# Variants of a minibinder against tRNA-Val4

The target is the Bacillota protein listed as tRNA-Val4.

Target sequence: MKYYYEFNKDRLGNTRIVLPEKLSLFADFIEDISTVDEVDEYIGYIQNVINSRYIDFEITLNATSVIIKKEVTIVEHHYRIEEPHNSTMETEEFLKMLFLWRENC

Starting binder sequence: SPKIIFMGGGPNGERFRRKIEADAKRAQEVVLRNLAEMGIEVGDAQKEAIKAMLRELAYKITRKAMSEIVDKIHEAKSVEEVFEILRKALQ

A model of the two together, with the target as the first chain:
């Protein structure tokens, strides 16, 4: 993966992924994925966008959403007062992050 | 045609709600256990208020934000500080 990453555990026992600051909103979304089955489901949606079975796909959680497009993915924060409320990254790199998360969540 | 997953209703909404309620319950258990271990006295009404505030937060914030709140509570010196932390987080 082309971005720095690091895993640690918090007081609640949840795994956290540390990413570059510009991608911190993606870490927020990824950390809310709690099971391998859930990660695999999301990986499947991303692969369907990449192989053009879907044009776009949206996954919405309580506080964050991702909008997956073929080349770029946009993460949005729903309740954040401070800017930025969204961020983008390469869809292929987001997919790699989910494969990594699968092994650590 | 694009596929959208809505986590607020229907079968996916129920899976999501159960996940959030489980997250809330874990945060509640950790916080109350930590306060007891720290020797901070918490009355029954205060325990219920803390649990309600943590549950409300679980629906509105990320797991990371919840962990940060729990970490701040772990540094609290009194139940009043706990309520201050939770009140600020709910703003």
């Amino acid at each position: 993966m082309k971005y720095y990453y690091e895993f640690n555990k918090d007081r609640l026992g949840n795994t956290r992924i540390v990413l570059p600051e510009k991608l911190s909103l993606f870490a927020d979304f990824i950390e809310d994925i709690s099971t391998v089955d859930e990660v695999d489901e999301y990986i499947g949606y991303i692969q369907n966008v990449i192989n053009s079975r879907y044009i776009d796909f949206e996954i919405t959680l309580n506080a964050t959403s991702v909008i997956i497009k073929k080349e770029v993915t946009i993460v949005e924060h729903h309740y954040r007062i401070e800017e930025p409320h969204n961020s983008t990254m390469e869809t292929e790199e987001f997919l790699k992050m989910l494969f990594l998360w699968r092994e650590n969540c | 045609s694009p596929k959208i997953i809505f986590m607020g209703g229907g079968p996916n909404g129920e899976r999501f709600r159960r996940k959030i309620e489980a997250d809330a319950k874990r945060a509640q258990e950790v916080v109350l256990r930590n306060l007891a271990e720290m020797g901070i006295e918490v009355g029954d009404a205060q325990k219920e208020a803390i649990k309600a505030m943590l549950r409300e937060l679980a629906y509105k914030i990320t797991r990371k934000a919840m962990s940060e709140i729990v970490d701040k509570i772990h540094e609290a010196k009194s139940v009043e500080e706990v309520f201050e932390i939770l009140r600020k987080a709910l703003q």

All structures and binding effects described here come from a model, and none is an experimental finding.

## Arg63 to Leu and Asp71 to Tyr

The starting design is the current lead, and this variant changes its third helix. Binder Arg63 lies against target Asp32 and Ser34, with a backbone hydrogen bond to Asp32, while binder Asp71 forms a salt bridge with target Arg11. Predicted binding is greatly reduced, and the model cannot place the binder reliably. Either lost charge could be responsible.

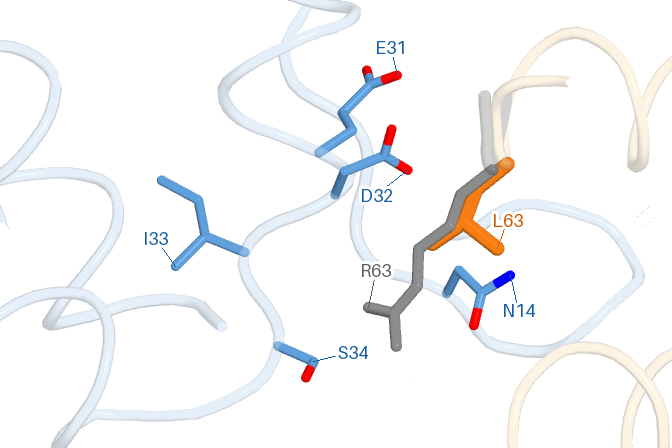
Binder Arg63 (gray) to Leu (orange), with target residues including Glu31, Asp32 and Ser34 in blue. These views use one predicted model apiece and draw its polar contacts as dashes; some don't hold up in repeat predictions, and the text doesn't count them.

## Lys3 to Leu and Ile4 to Val

Lys3 and Ile4, in the binder's strand, only graze target Phe57 and Glu58. Predicted binding is essentially unchanged, and the current lead stays. Leu3 now rests on target Tyr54, and Val4 on target Glu58, but these contacts bring no evident net benefit.

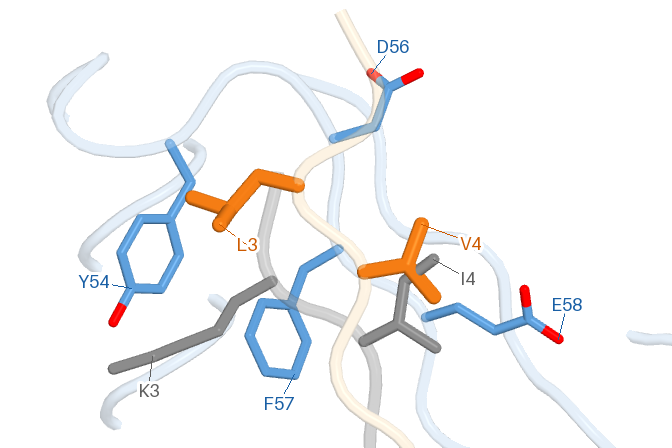
Binder Lys3 to Leu and Ile4 to Val, beside target Tyr54, Phe57 and Glu58.

## Phe16 to Ile

From the binder's first helix, Phe16 presses against target Leu61 and Asn62. Computed binding goes down with isoleucine, and no dependable complex emerges. The shorter, branched side chain probably cannot cover this target loop as the aromatic ring does.

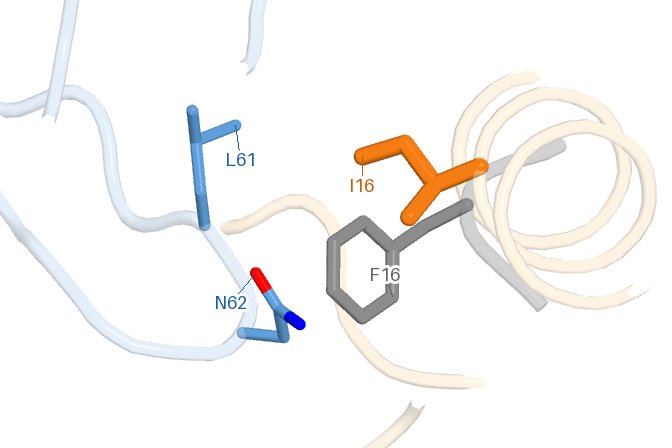
Binder Phe16 to Ile, with target Leu61 and Asn62.

## Ala58 to Ile

Ala58, in the binder's second helix, hydrogen bonds through its backbone to target Asn62. The variant is expected to be a much weaker binder, and its placement is uncertain. Isoleucine has the same backbone groups, so its bulk may be preventing the close approach that the bond requires.

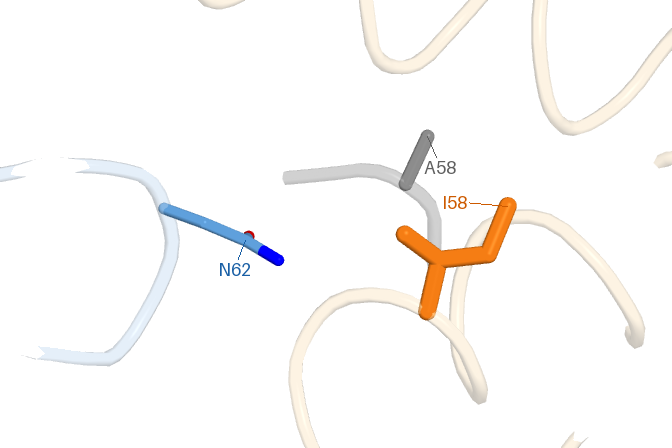
Binder Ala58 to Ile, next to target Asn62.

## Val30 to Leu

Val30, in the binder's first helix, touches target Leu12. Computed binding holds about level, and the change is not kept. Leu30 reaches target Arg11 as well as Leu12, but binder Arg26 and Val70 lose their packing against Leu12. The gain and losses plausibly cancel.

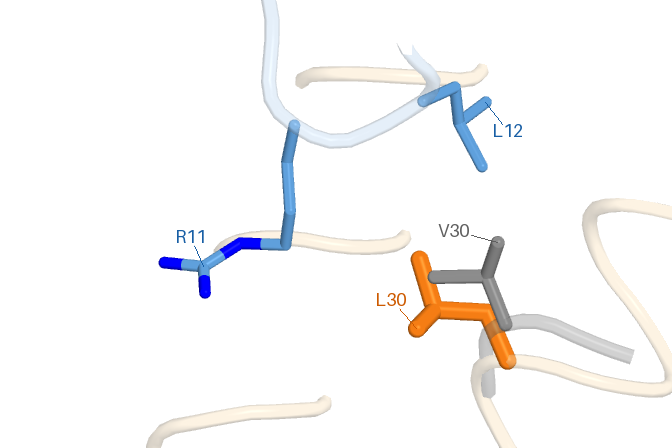
Binder Val30 to Leu, with target Arg11 and Leu12.

## Lys19 to Gln

Binder Lys19, also in the first helix, makes a salt bridge with target Glu38 and a hydrogen bond to the backbone of target Asp32. By the model, the variant is far less likely to bind, and it has no trustworthy bound structure. Glutamine can hydrogen bond but is neutral, which suggests that this acidic patch needs a positive partner.

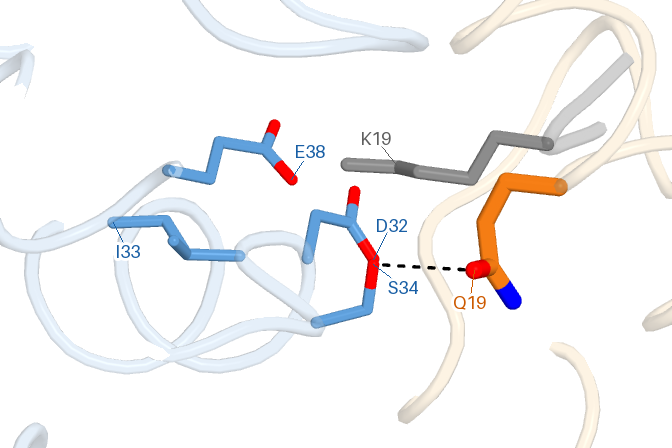
Binder Lys19 to Gln, near target Asp32, Ser34 and Glu38.

## His74 to Asn

His74, in the binder's third helix, leans on target Arg11. Predicted binding is reduced, with the complex too uncertain to show new contacts. The flat histidine ring may give the arginine a packing surface that the smaller asparagine lacks.

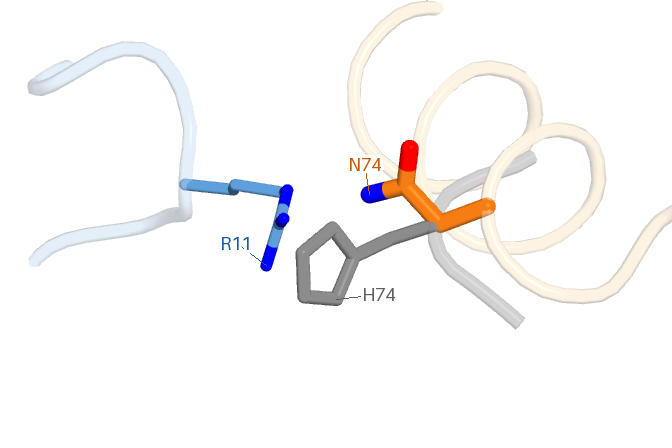
Binder His74 to Asn, beside target Arg11.

## Arg63 to Met

Here binder Arg63, which contacts target Asp32 and Ser34, changes alone. Computed binding drops sharply, and the model settles on no clear arrangement. Methionine is long and flexible too, so the missing feature is probably arginine's charged, hydrogen-bonding tip beside an acidic stretch of the target.

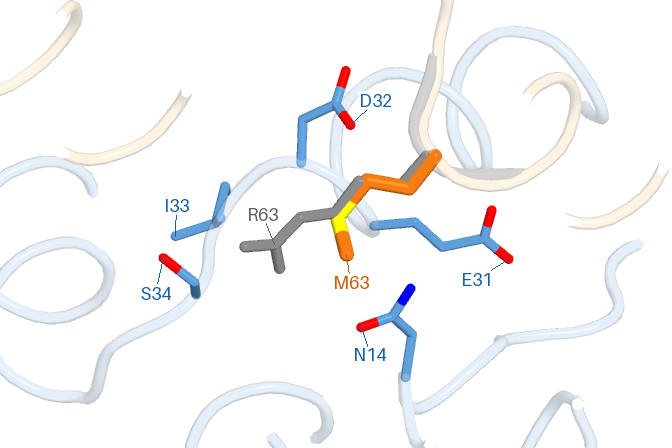
Binder Arg63 to Met, with target Asn14, Glu31, Asp32 and Ser34.

## Arg26 to Pro

Arg26, in the binder's first helix, lies along target Leu12 and hydrogen bonds to its backbone. A weaker binder is expected, and its position on the target is unresolved. Proline cannot supply that hydrogen bond and tends to disrupt helices, either of which could explain the loss.

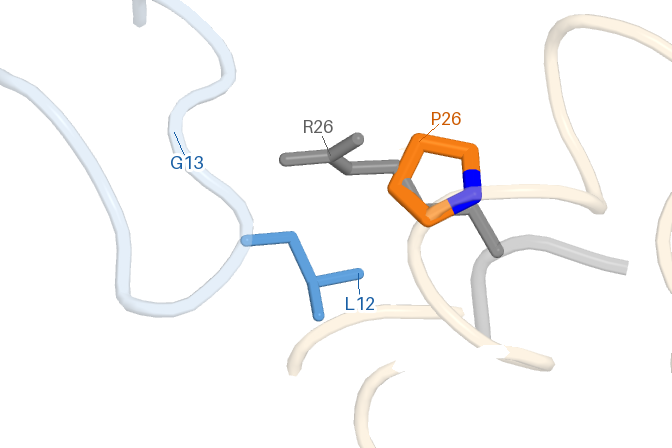
Binder Arg26 to Pro, near target Leu12 and Gly13.

## Tyr59 to Leu and Arg63 to Trp

Tyr59, in the binder's second helix, just brushes target Asn62, while binder Arg63 meets target Asp32 and Ser34. Together the changes reduce predicted binding.

Leu59 makes a backbone hydrogen bond to target Asn62. Trp63 touches target Leu12 and Asn14, with backbone hydrogen bonds to target Arg16 and Asp32. Binder Ile5 and Met7 gain contact with target Thr60 and Asn62, respectively, while binder Arg26 loses its packing against Leu12. The added contacts apparently do not repay what is lost, possibly including the charge at binder position 63.

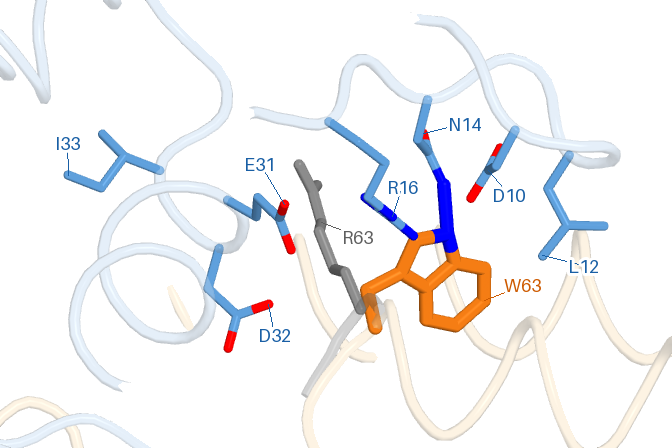
Binder Arg63 to Trp, among target Leu12, Asn14, Arg16 and Asp32.

## Pro2 to Arg and Lys19 to Gln

Pro2, near the binder's amino terminus, has only marginal contact with target Asp56, whereas binder Lys19 engages target Asp32 and Glu38. Computed binding falls steeply, leaving no reliable picture of the interface. Lys19 to Gln has a large cost alone, so it could account for this result, and the effect of Arg2 remains unknown.

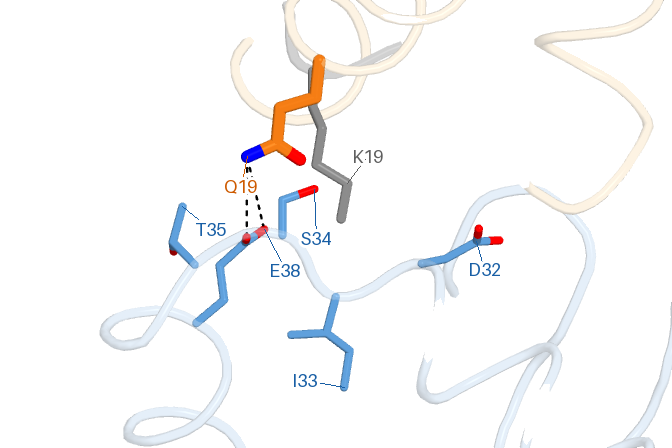
Binder Lys19 to Gln, with target Asp32, Thr35 and Glu38.

## Lys3 to Ile and Arg63 to Lys

Binder Lys3 skims target Phe57 and Glu58, and binder Arg63 sits against target Asp32 and Ser34. The model finds this variant less likely to bind and cannot locate it with confidence. Lysine retains the charge at position 63, hinting that charge is insufficient there, although Ile3 may contribute.

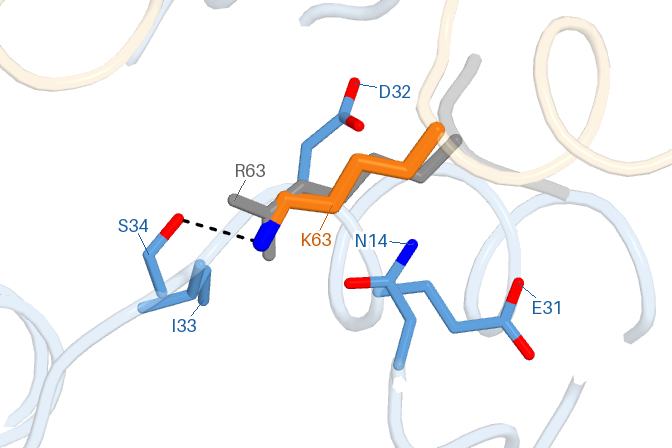
Binder Arg63 to Lys, near target Glu31, Asp32 and Ser34.

## Phe6 to Ala

Phe6, in the loop after the binder's strand, has no consistent contact with the target. Predicted binding is greatly improved, and the variant becomes the current lead. Ala6 forms a backbone-to-backbone hydrogen bond with target Thr60 and nestles against target Leu61. Removing the ring probably lets the binder's main chain approach the target strand closely enough to pair with it. A residue without contacts of its own may still be in the way.

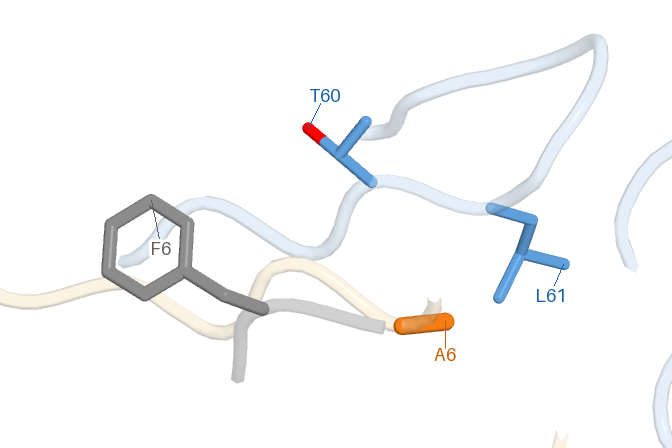
Binder Phe6 to Ala by target Thr60 and Leu61, with the old binder overlaid on the new pose.

## Ala58 to Ser and Val70 to Gln

In the current lead, which now carries Ala6, the backbone of Ala58 bonds to target Asn62, and Val70 in the third helix touches target Leu12. This variant is expected to bind much more weakly. The binder sits differently, and neither new residue keeps a stable target contact. Polar side chains may suit one or both sites poorly, but their effects cannot be separated.

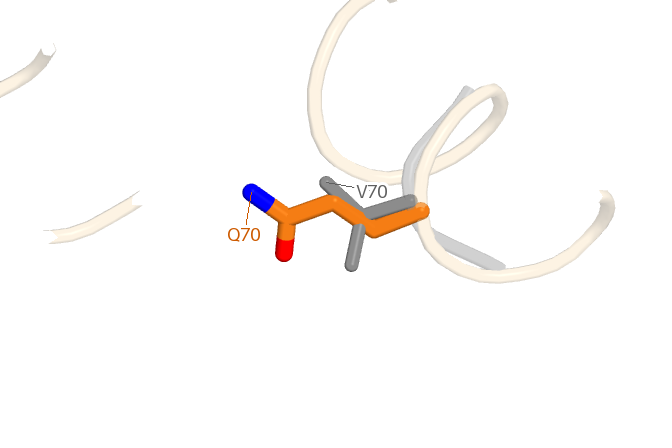
Binder Val70 to Gln, with the old binder overlaid on the new pose and no target residue near enough to draw.

## Arg63 to Lys

Arg63 of the current lead touches target Asn14 and Asp32, hydrogen bonds to the backbone of target Glu31, and keeps its own backbone bond to Asp32. With lysine as the only change, predicted binding is greatly reduced, and no convincing complex forms. Since the charge is preserved, the site probably depends on the reach and hydrogen-bond geometry of arginine's flat guanidinium group.

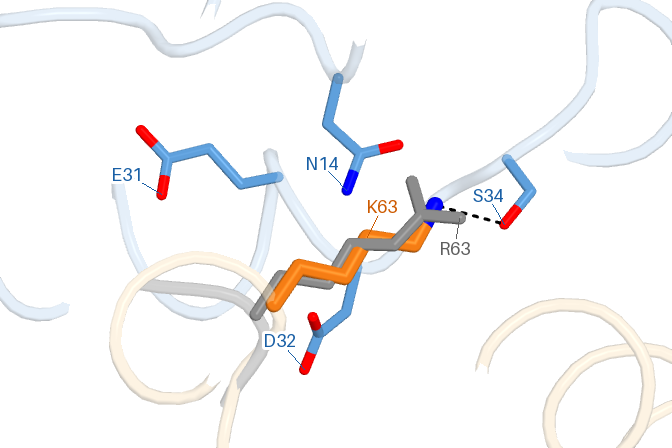
Binder Arg63 to Lys, with target Asn14, Glu31, Asp32 and Ser34.

## Asn34 to Asp

Asn34, in the binder's first helix, makes no lasting contact with the target. Computed binding goes up, so Asp34 joins Ala6 in the current lead. It forms a salt bridge with target Arg11, although binder Thr62 loses contact with target Asp28. Aspartate is nearly the same shape as asparagine, making charge attraction the likely source of the gain.

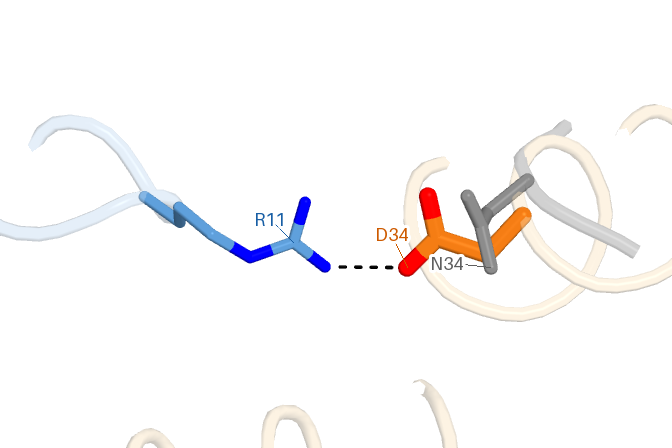
Binder Asn34 to Asp, beside target Arg11.

## Ala27 to Leu and Ile61 to Tyr

Ala27, in the binder's first helix, scarcely reaches target Leu12, and binder loop residue Ile61 makes a backbone hydrogen bond to target Asn62. The variant is far less likely to bind, by the model. Leu27 contacts Leu12 and Tyr61 keeps the backbone bond, but the salt bridge from binder Asp34 to target Arg11 disappears. Added bulk may shift the helices, though the contacts alone hardly explain so large a drop.

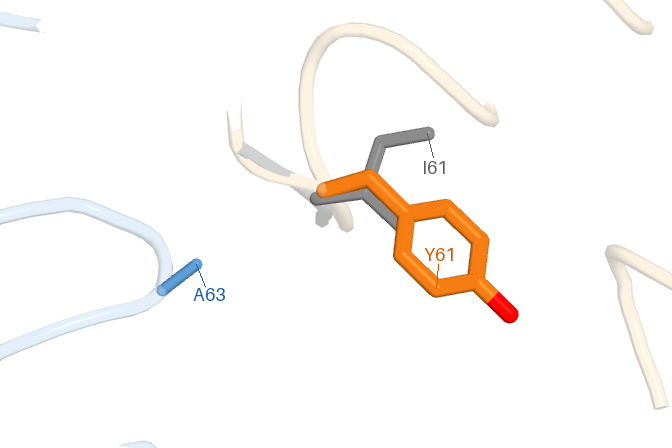
Binder Ile61 to Tyr, next to target Ala63.

## Ile5 to Asp and Lys64 to His

Ile5, in the binder's strand, lightly touches target Thr60. Binder Lys64, in the third helix, lies against target Arg16, bringing two positive charges close together. Predicted binding is improved, and both changes enter the current lead.

Asp5 settles against Thr60. His64 stays against Arg16 and hydrogen bonds to both it and target Asp28, while binder Thr62 regains contact with Asp28. Relief of repulsion by the mostly neutral histidine is a plausible reason, but neither change is tested alone.

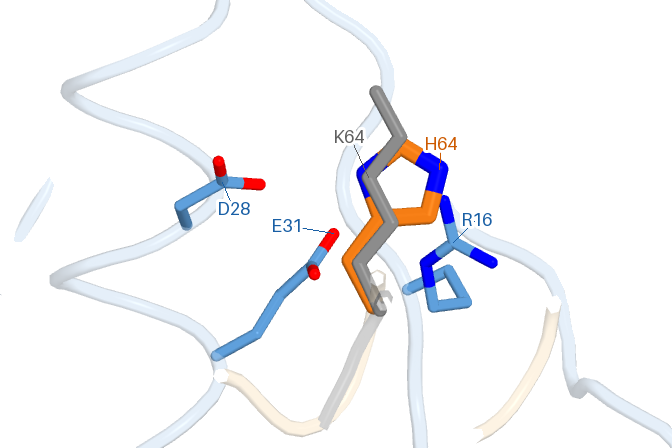
Binder Lys64 to His, with target Arg16, Asp28 and Glu31.

## The resulting design

The best design overall carries Ile5 to Asp, Phe6 to Ala, Asn34 to Asp and Lys64 to His. It is expected to be a much stronger binder than the start, and its interface is modelled with confidence.

Final binder sequence: SPKIDAMGGGPNGERFRRKIEADAKRAQEVVLRDLAEMGIEVGDAQKEAIKAMLRELAYKITRHAMSEIVDKIHEAKSVEEVFEILRKALQ

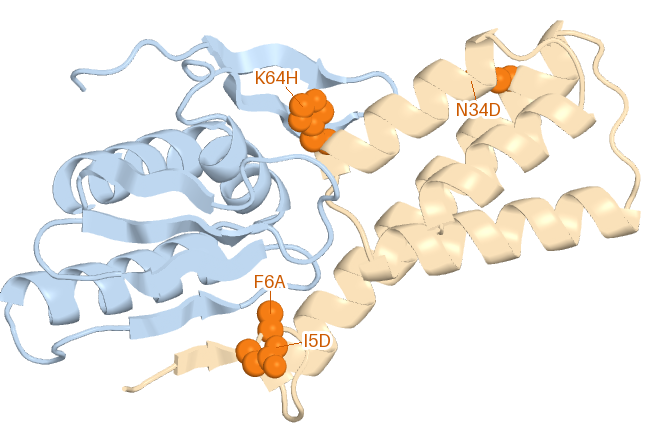
The whole final complex, with the target pale blue, the binder pale orange and the changed side chains as orange spheres.

## What the predictions favor for this target

Along the target strand from Phe57 to Thr60, the predictions favor backbone pairing, supplied by binder Pro2, Ile4 and Ala6. Binder Ile4 also covers target Tyr45, Phe57 and Ile59. A small side chain at binder position 6 gives the largest predicted gain. The adjoining target Asn62 bonds to the backbone of binder Ala58, Tyr59 and Ile61, and this region favors alanine at binder position 58 and an aromatic ring at 16.

The target's acidic patch around Glu31, Asp32 and Glu38 favors lysine at binder position 19 and specifically arginine at 63. In the final model, binder Lys19 pairs with target Asp32, and binder Arg15 with target Glu41. Beside target Arg16, a mostly neutral hydrogen-bonding residue at binder position 64 looks suitable, though the evidence for His64 is shared with Asp5.

Target Arg11 favors acidic partners, binder Asp34 and Asp71, along with the ring of binder His74. Its neighbor Leu12 is held by binder Arg26 and the compact hydrophobic Val30 and Val70.

The predictions argue against replacing binder Arg63, neutralizing Lys19, adding bulk at positions 6 or 58, or putting proline at 26. The paired changes at binder positions 27 and 61, and at 58 and 70, are also best avoided. New contacts alone are a poor guide, since several variants gain them without any rise in computed binding.